The target is a DUF3303 domain-containing protein.

Target sequence: MSLMDALFYWLQMKWVSSAHPDDEAARETLLFFAQILSEDHGLTSFEVSSMDAGKVHVTYLKFDGSSRTVWFDREAVEQLNREMFGSPDNGNDDSDEAEEEETV

Starting nanobody, numbered sequentially along the chain: QVQLVESGGGMVQPGGSLRLSCAASGFTISSSLMSWVRRAPGKGPEWVSYIFPLFDLALYADSVKGRFTISRDNAKNTLYLQMNSLKPEDTALYYCAREESPRYGMMYWGQGTQVTVSS

Predicted starting complex, target first:
């Protein structure tokens, strides 16, 4: 599993577990991907360093001391939670169009 | 290329069981985020279960927790959905789906298999 995919799945499960703290499978999955990041990819730390309506930035530190910041589309990070568990807000957020800028 | 073929649907009474199968070709199912999605008449898609790549980590929608079980057989390259304690509201067209690039919303769908639960 690539580093970027493991970070993305970790983020998705971070959102699900925060919204649904009683979901044991979501918590176990979150901890499992955190273990993949540390053990298989050699990350000594990884955290959400900033976010806005369109992006989630993750900063991570490797064992060799190198640090990097990457970002993910916030809509994509939140999508699994919305699809399976329903959103408490049905999307009258003004950010839908203006904050989904064309970045990949 | 990538092909997903669902089977195992049919008519059952409330309280009954069915096992859906999804035969995959053109990729290895263990390498992708796989899901079961259903469409009830006149409704949009509802994701009922996910299974994560490489691991037997699964998530379920609240409406199916404790009744449905997602699994895969990597030797047969086949995804399964075991559905127990079926209810009339489970009546839908069931698709298996592959998220090749979930960060970009890239999905492949089968043709679906009909499940009808009626008394």

Binding was never measured, so all the structures and outcomes here are computed predictions.

With L to V at position 33, in the binder's CDR1, predicted binding weakened. Valine still packed against target Y9, as leucine had, but the pose shifted. Binder F52 and P53 lost contact with Y9, and binder Y50 lost its hydrogen bond to target E83, although binder E99 gained one to Y9. The shorter, beta-branched side chain may have seated the neighboring residues less well. The starting design remained the running best.

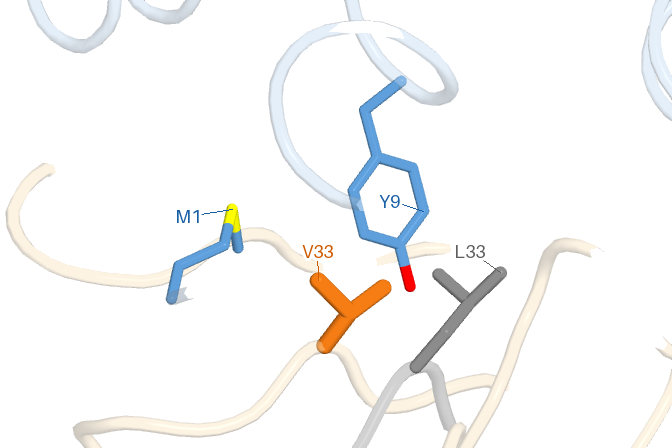
L to V at binder position 33, with the old side chain in gray, the new one in orange, and target M1 and Y9 in blue. These views use one predicted model apiece and draw its polar contacts as dashes; the description keeps to bonds found in a majority of the models.

Bearing F to T at position 55 in CDR2 and R to P at position 103 in CDR3, the binder was predicted to bind more strongly. T55 kept the contact with target F32 but no longer reached I36. P103 made no steady contact, giving up arginine's salt bridge to target D5 and its packing on F8 and F72. In the shifted pose, however, binder S101 hydrogen-bonded to D5 and binder F52 traded target Y9 for L80. The benefit may lie in that rearrangement, and neither swap can be credited alone. Both were carried forward.

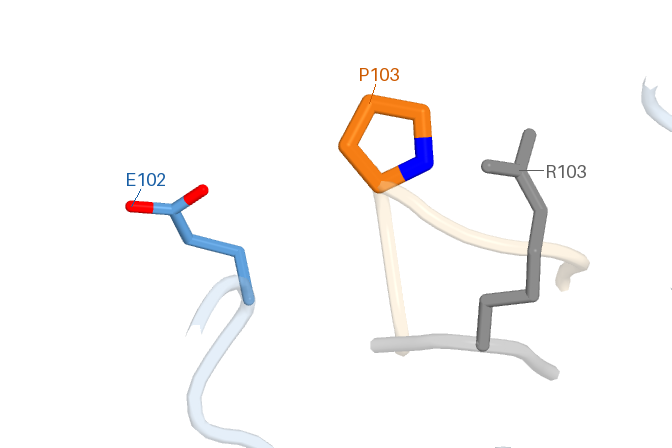
R to P at binder position 103 with target E102, the old binder laid onto the new pose.

G to Y at position 105, in the binder's CDR3, left predicted binding about flat against the running best. Glycine had no steady contact, whereas tyrosine lay against target F8, D73 and A76 and hydrogen-bonded to the D73 backbone. The contacts don't explain why this extra surface brought no gain. G105 stayed.

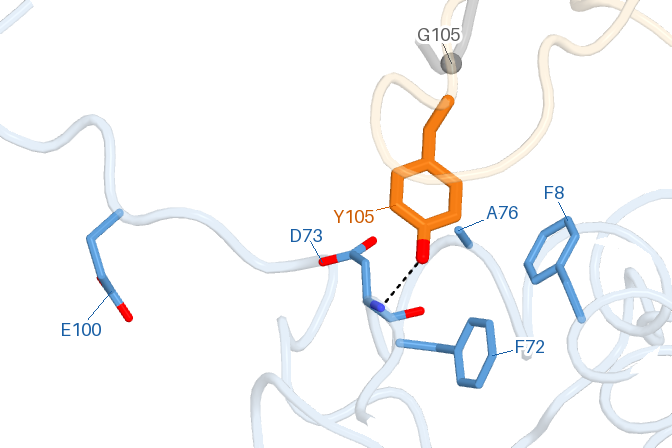
G to Y at binder position 105, with target F8, F72, D73 and A76.

The binder with T to I at position 55 was predicted to underperform the running best by a wide margin. Both side chains touched target F32, which gained a contact with binder L54 and lost one with binder L57. Isoleucine keeps threonine's branching but adds bulk and lacks the hydroxyl, so a small polar residue may suit this spot better. Such modest contact changes don't account for the size of the drop, though. T55 was kept.

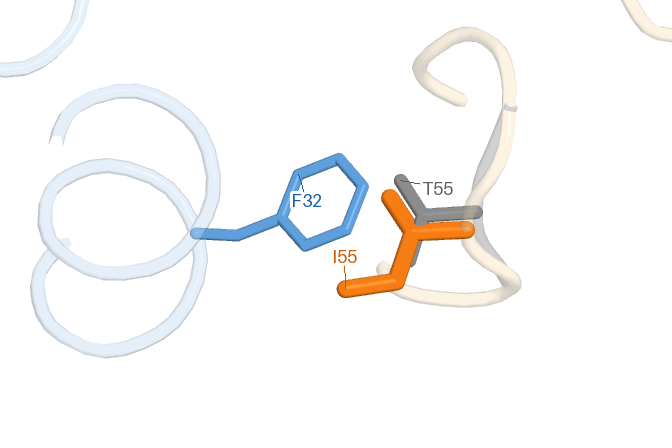
T to I at binder position 55, beside target F32.

In terms of modelled binding, F to L at position 52 in CDR2 made the binder far inferior to the running best. The phenyl ring had sat among target M13, T29, F33 and L80, a largely hydrophobic patch of helical residues. The variant could not be placed reliably on the target, so its contacts are unknown, but leucine may be too short to span that patch. F52 stayed.

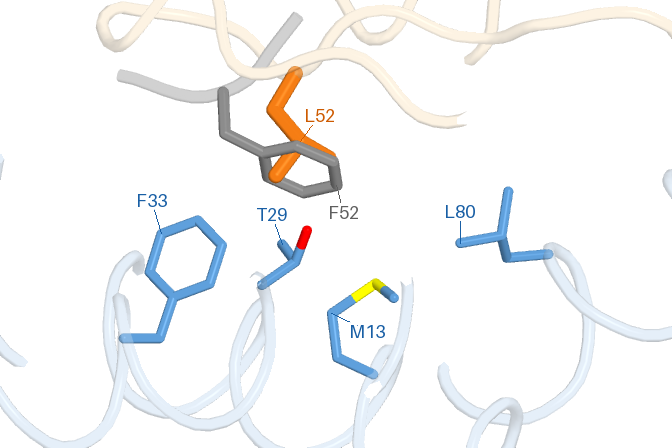
F to L at binder position 52, with target M13, T29, F33 and L80.

With L to Y at position 57 in CDR2, predicted binding improved. Leucine had rested on target E28, T29 and F32. In a shifted pose, tyrosine covered target M13, V16, A25, A26 and T29 and hydrogen-bonded to D23. Binder L33 also reached target L80, while binder Y50 lost its hydrogen bond to target E83. Tyrosine plausibly fits because its ring can cover a nonpolar surface while its hydroxyl meets the acid at the edge. This variant became the running best.

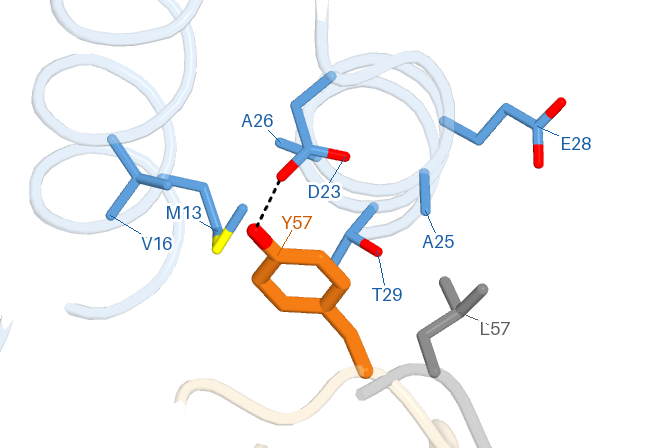
L to Y at binder position 57, with target M13, V16, D23, A25, A26, E28 and T29.

Bearing Y to E at position 57, the binder was predicted to bind much less strongly. Glutamate kept target T29 but lost the rest of tyrosine's packing and the hydrogen bond to D23, and the pose moved. Its carboxylate also ended up close to target E28. Lost nonpolar coverage and repulsion between the two acids probably both contributed. Y57 was retained.

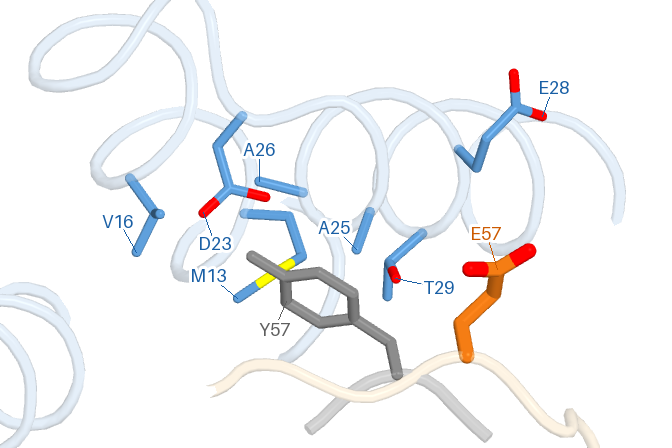
Y to E at binder position 57, with target M13, V16, D23, E28 and T29.

F to M at position 52 on the binder sent predicted binding down relative to the running best. Methionine still touched target M13, F33 and L80 and exchanged Q12 for Y9, while binder L33 came off L80. Binder Y50 gained a hydrogen bond to target Q79. A flexible thioether chain can reach much the same neighbors as a flat ring, but it likely fills the space between them less well. The swap was dropped.

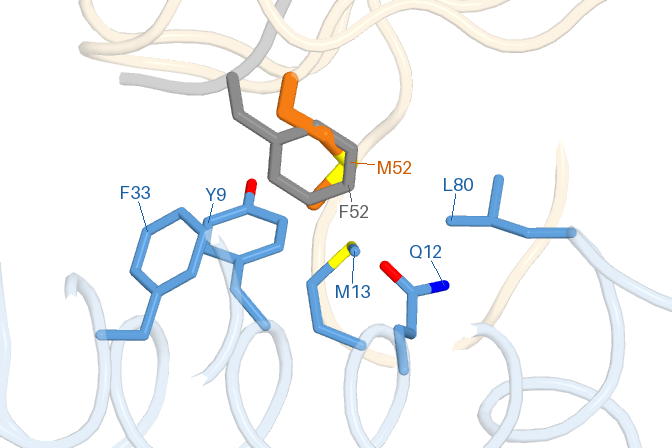
F to M at binder position 52, with target Y9, Q12, M13, F33 and L80.

The binder with F to Y at position 52 and P to L at position 102 fell far short of the running best in the prediction. Y52 kept all of phenylalanine's partners and added packing on target Y9 and a hydrogen bond to Q12. In CDR3, L102 lost proline's contact with target F8, and binder Y104 moved against F8 and F72. Putting a hydroxyl into a mostly nonpolar site could be costly, as could removing a loop-stiffening proline, but this variant can't separate the two. Neither swap was kept.

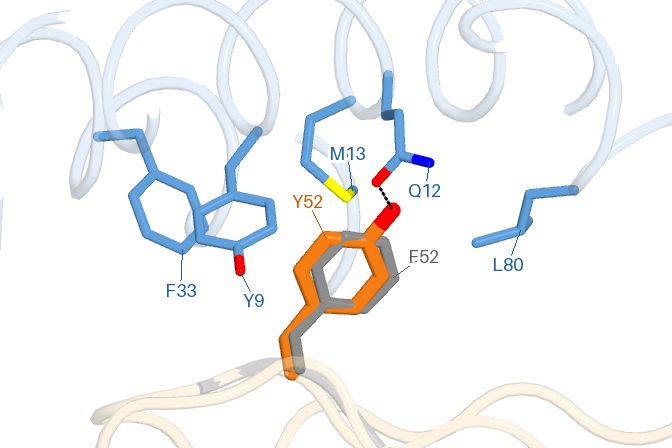
F to Y at binder position 52, with target Y9, Q12, M13, F33 and L80.

For predicted binding, F to L at position 52 together with L to Y at position 54 made the binder much worse than the running best. F52 had contacted target Q12, M13, F33 and L80, and its CDR2 neighbor L54 had touched target M1 and F32. No dependable pose emerged for the variant. Leucine at 52 had already done badly alone in an earlier background, so this says little about tyrosine at 54. Both were discarded.

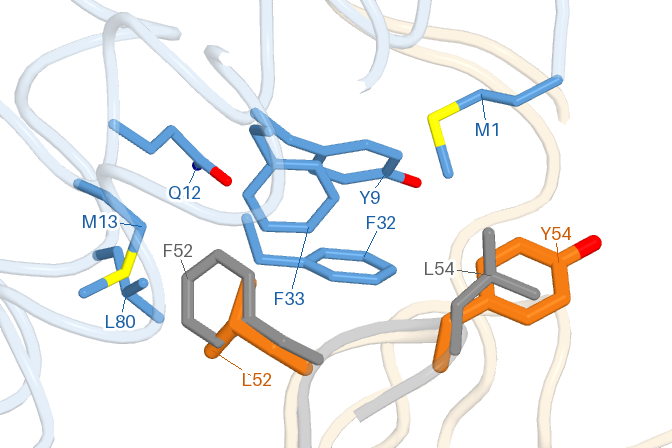
F to L at binder position 52 and L to Y at 54, with target M1, M13, F32, F33 and L80.

With L to M at position 59 in CDR2, computed binding weakened sharply. Methionine touched the same target residues as leucine, namely V16, L80, M84 and F85, so the contacts alone don't explain the loss. Perhaps this hydrophobic cluster prefers leucine's particular shape to a more flexible chain that must be ordered on binding. L59 stayed.

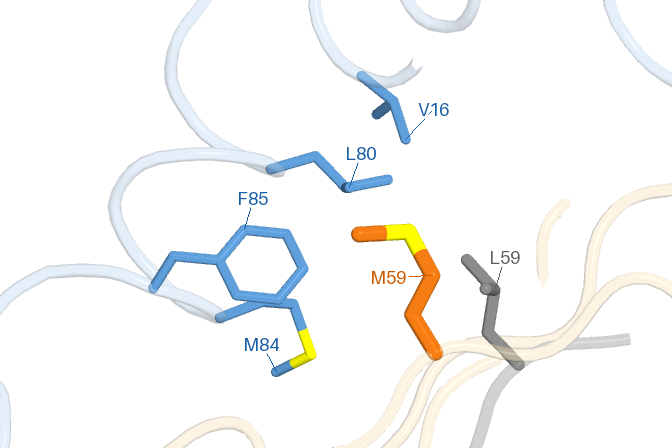
L to M at binder position 59, among target V16, L80, M84 and F85.

Bearing L to W at position 33 and L to E at position 59, the binder was expected to bind far less strongly. The leucines had packed against target Y9 and L80 and against the cluster around M84, respectively, and the variant had no trustworthy pose. Tryptophan could crowd the first site and glutamate could bury a charge in the second, but their shares of the loss are unknown. The running best was unchanged.

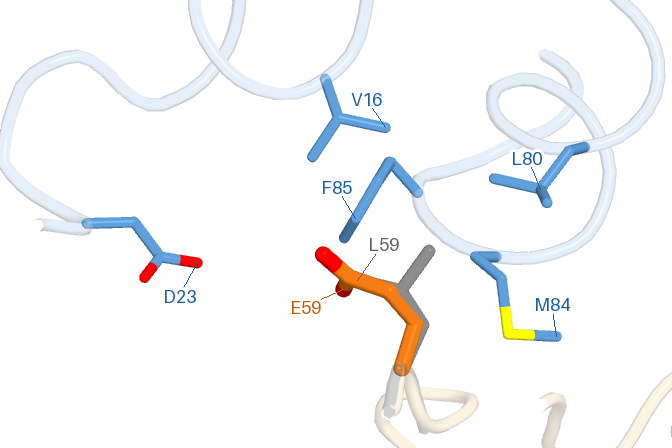
L to E at binder position 59, the variant laid onto the earlier pose, with target V16, D23, L80, M84 and F85.

L to R at position 33 plus S to R at position 101 put predicted binding far below the running best. R33 kept target L80 and hydrogen-bonded to Q12, but lost its packing on Y9. In CDR3, R101 replaced serine's hydrogen bond to target D5 with a salt bridge and touched M4 and F8. These contacts may not have repaid the cost of drawing large charged groups out of water, though either swap could be responsible. Neither was carried forward.

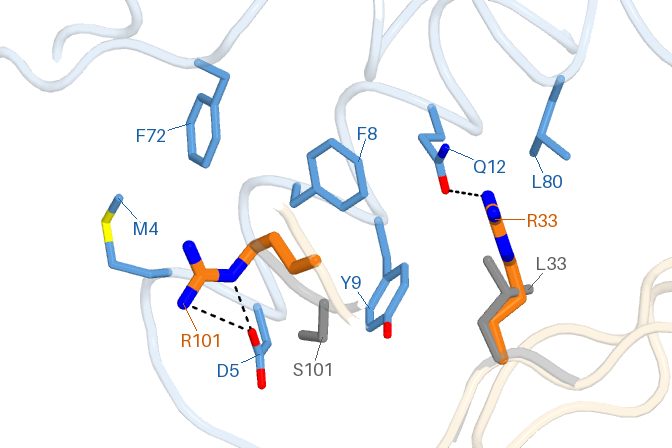
L to R at binder position 33 and S to R at 101, the old binder laid onto the new pose, with target M4, D5, F8, Y9, Q12 and L80.

The binder with L to Q at position 33 underperformed the running best in modelled binding. Glutamine stayed against target Y9 and gained a hydrogen bond to Q12, but lost L80. Together with the valine result, this suggests that the position needs both leucine's reach and its nonpolar tip. L33 was kept.

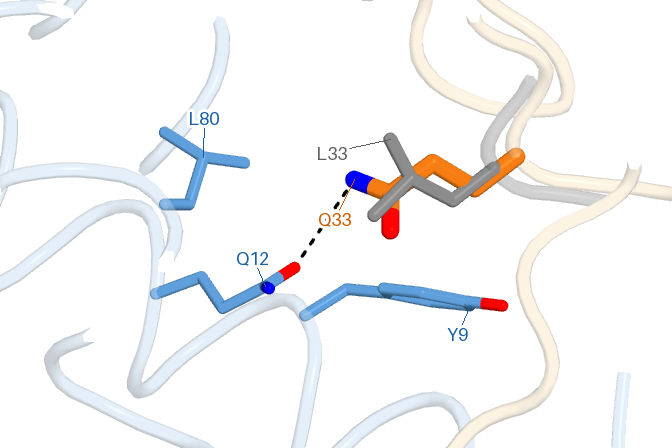
L to Q at binder position 33, with target Y9, Q12 and L80.

In terms of predicted binding, Y to L at position 50 and L to I at position 59, both in CDR2, left the binder far inferior to the running best. L50 retained tyrosine's contacts with target L80 and M84. I59 held on to target M84 and F85 but lost V16 and L80, and binder L33 lost L80 as well. Thinner packing around L80 is a plausible cause, although it can't be pinned on one swap. Both were dropped.

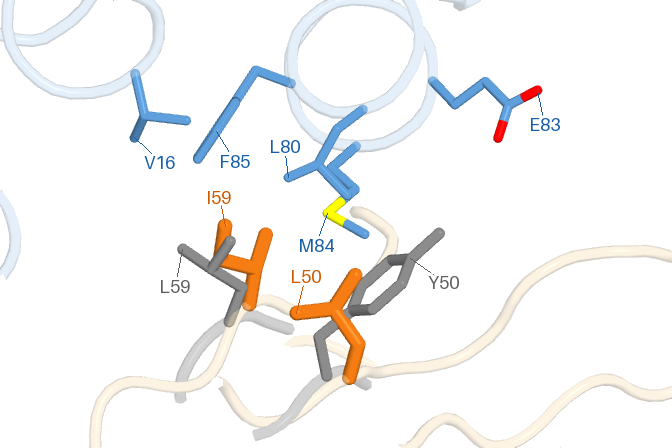
Y to L at binder position 50 and L to I at 59, with target V16, L80, E83, M84 and F85.

With S to Y at position 31 in CDR1, predicted binding weakened. Serine had only grazed target Y9, and the much larger tyrosine merely brushed M1 and Y9. Elsewhere, binder L33 lost target L80 and binder S101 gained target F8. The ring may have disturbed nearby packing without finding a site of its own. S31 stayed.

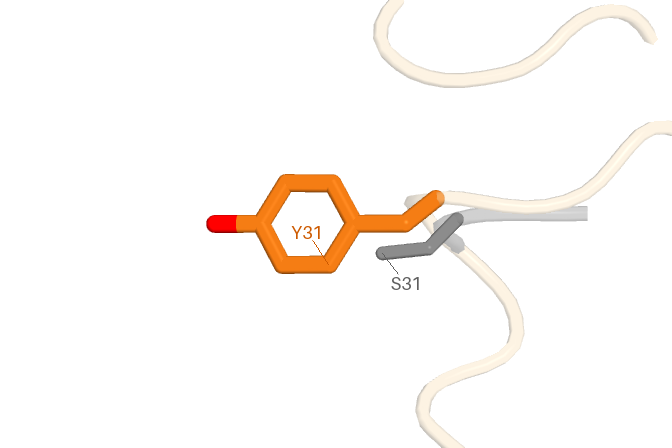
S to Y at binder position 31, with no target residue close enough to be drawn.

Bearing S to K at position 32 in CDR1, the binder was predicted to bind more strongly. Serine had made only glancing contact with target Y9, whereas lysine formed a salt bridge with target D5. The backbone of binder L33 also gained a hydrogen bond to Y9. Lysine's length probably lets it deliver a complementary charge without disrupting the hydrophobic contacts. This variant became the running best.

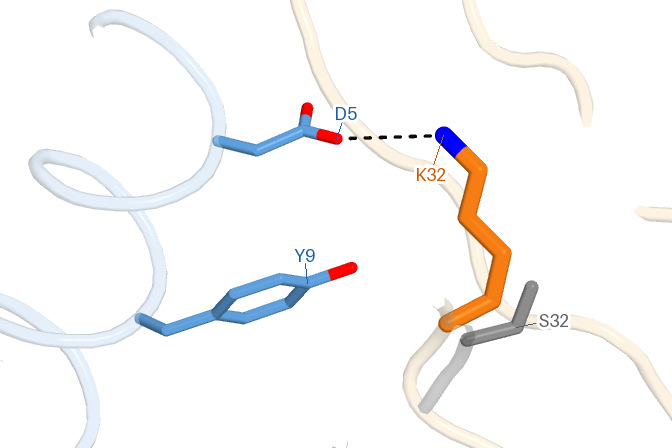
S to K at binder position 32, with target D5 and Y9.

S to L at position 31 on the binder left computed binding roughly level with the running best. Serine had skimmed target M1 and Y9, and leucine added only an equally faint contact with D5. The position appears to lie at the rim, where a larger side chain has little to gain. The swap was not kept.

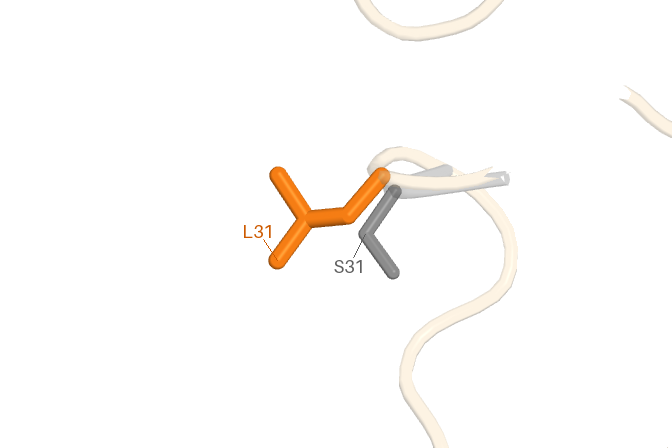
S to L at binder position 31, with no target residue near enough to show.

The binder with Y to D at position 50 was predicted to trail the running best badly. Aspartate gave up the packing on target L80 and M84 and formed a salt bridge with R82 in a shifted pose. Binder framework residues V37 and W47 found new contacts, but binder L33, W47 and F52 lost target L80, E83 and F33, respectively. The charge pair apparently could not replace the aromatic packing. Y50 was retained.

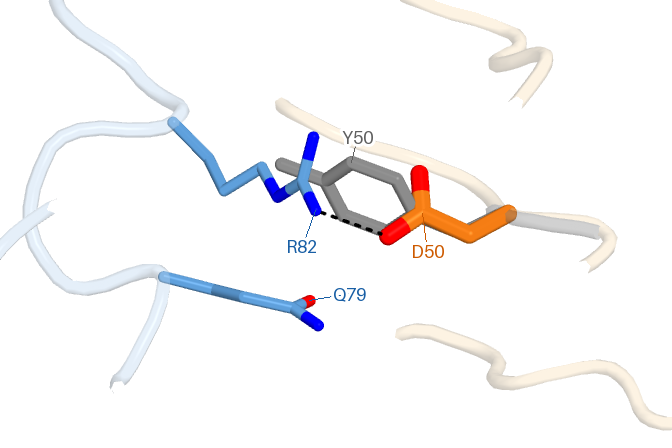
Y to D at binder position 50, the old binder laid onto the new pose, with target Q79 and R82.

The best design overall carried S to K at position 32, F to T at position 55, L to Y at position 57 and R to P at position 103. Its predicted binding was far better than that of the starting design, and its interface was modelled with confidence.

Final sequence: QVQLVESGGGMVQPGGSLRLSCAASGFTISSKLMSWVRRAPGKGPEWVSYIFPLTDYALYADSVKGRFTISRDNAKNTLYLQMNSLKPEDTALYYCAREESPPYGMMYWGQGTQVTVSS

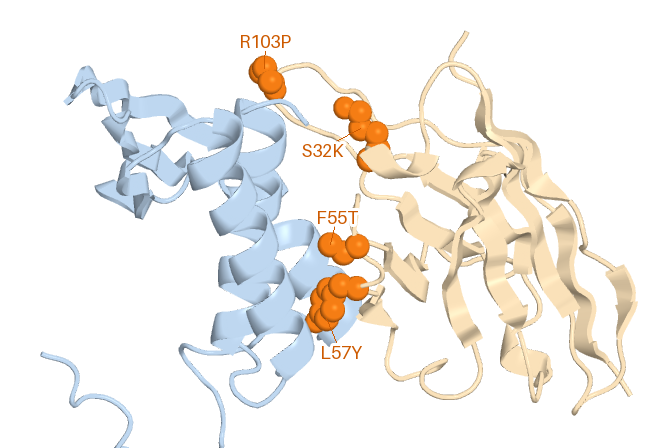
The whole final complex, with the target in pale blue, the binder in pale orange and the side chains that differ from the start as orange spheres.

The predictions favor a binder that covers this target's hydrophobic helical surface with closely fitted side chains, mostly from CDR2. That means phenylalanine at 52 against target M13, F33 and L80, leucine at 59 against V16, L80, M84 and F85, and tyrosine at 50 against L80 and M84. Tyrosine at 57 adds nonpolar coverage and a hydrogen bond to target D23, while leucine at 33 in CDR1 bridges target Y9 and L80.

Around that core, they favor binder K32 and S101 as polar partners for target D5, and threonine over isoleucine at 55 beside target F32. Binder P102 and P103 rested on target F8 and M4 in the final model, though neither position was tested alone. They disfavor acids at binder positions 50 and 57, shorter or polar residues at 33, and even conservative replacements such as leucine or methionine at 52 and methionine at 59. Extra bulk at 31 or 105 brought no predicted gain, and a new hydrogen bond or salt bridge generally did not make up for lost packing in the core.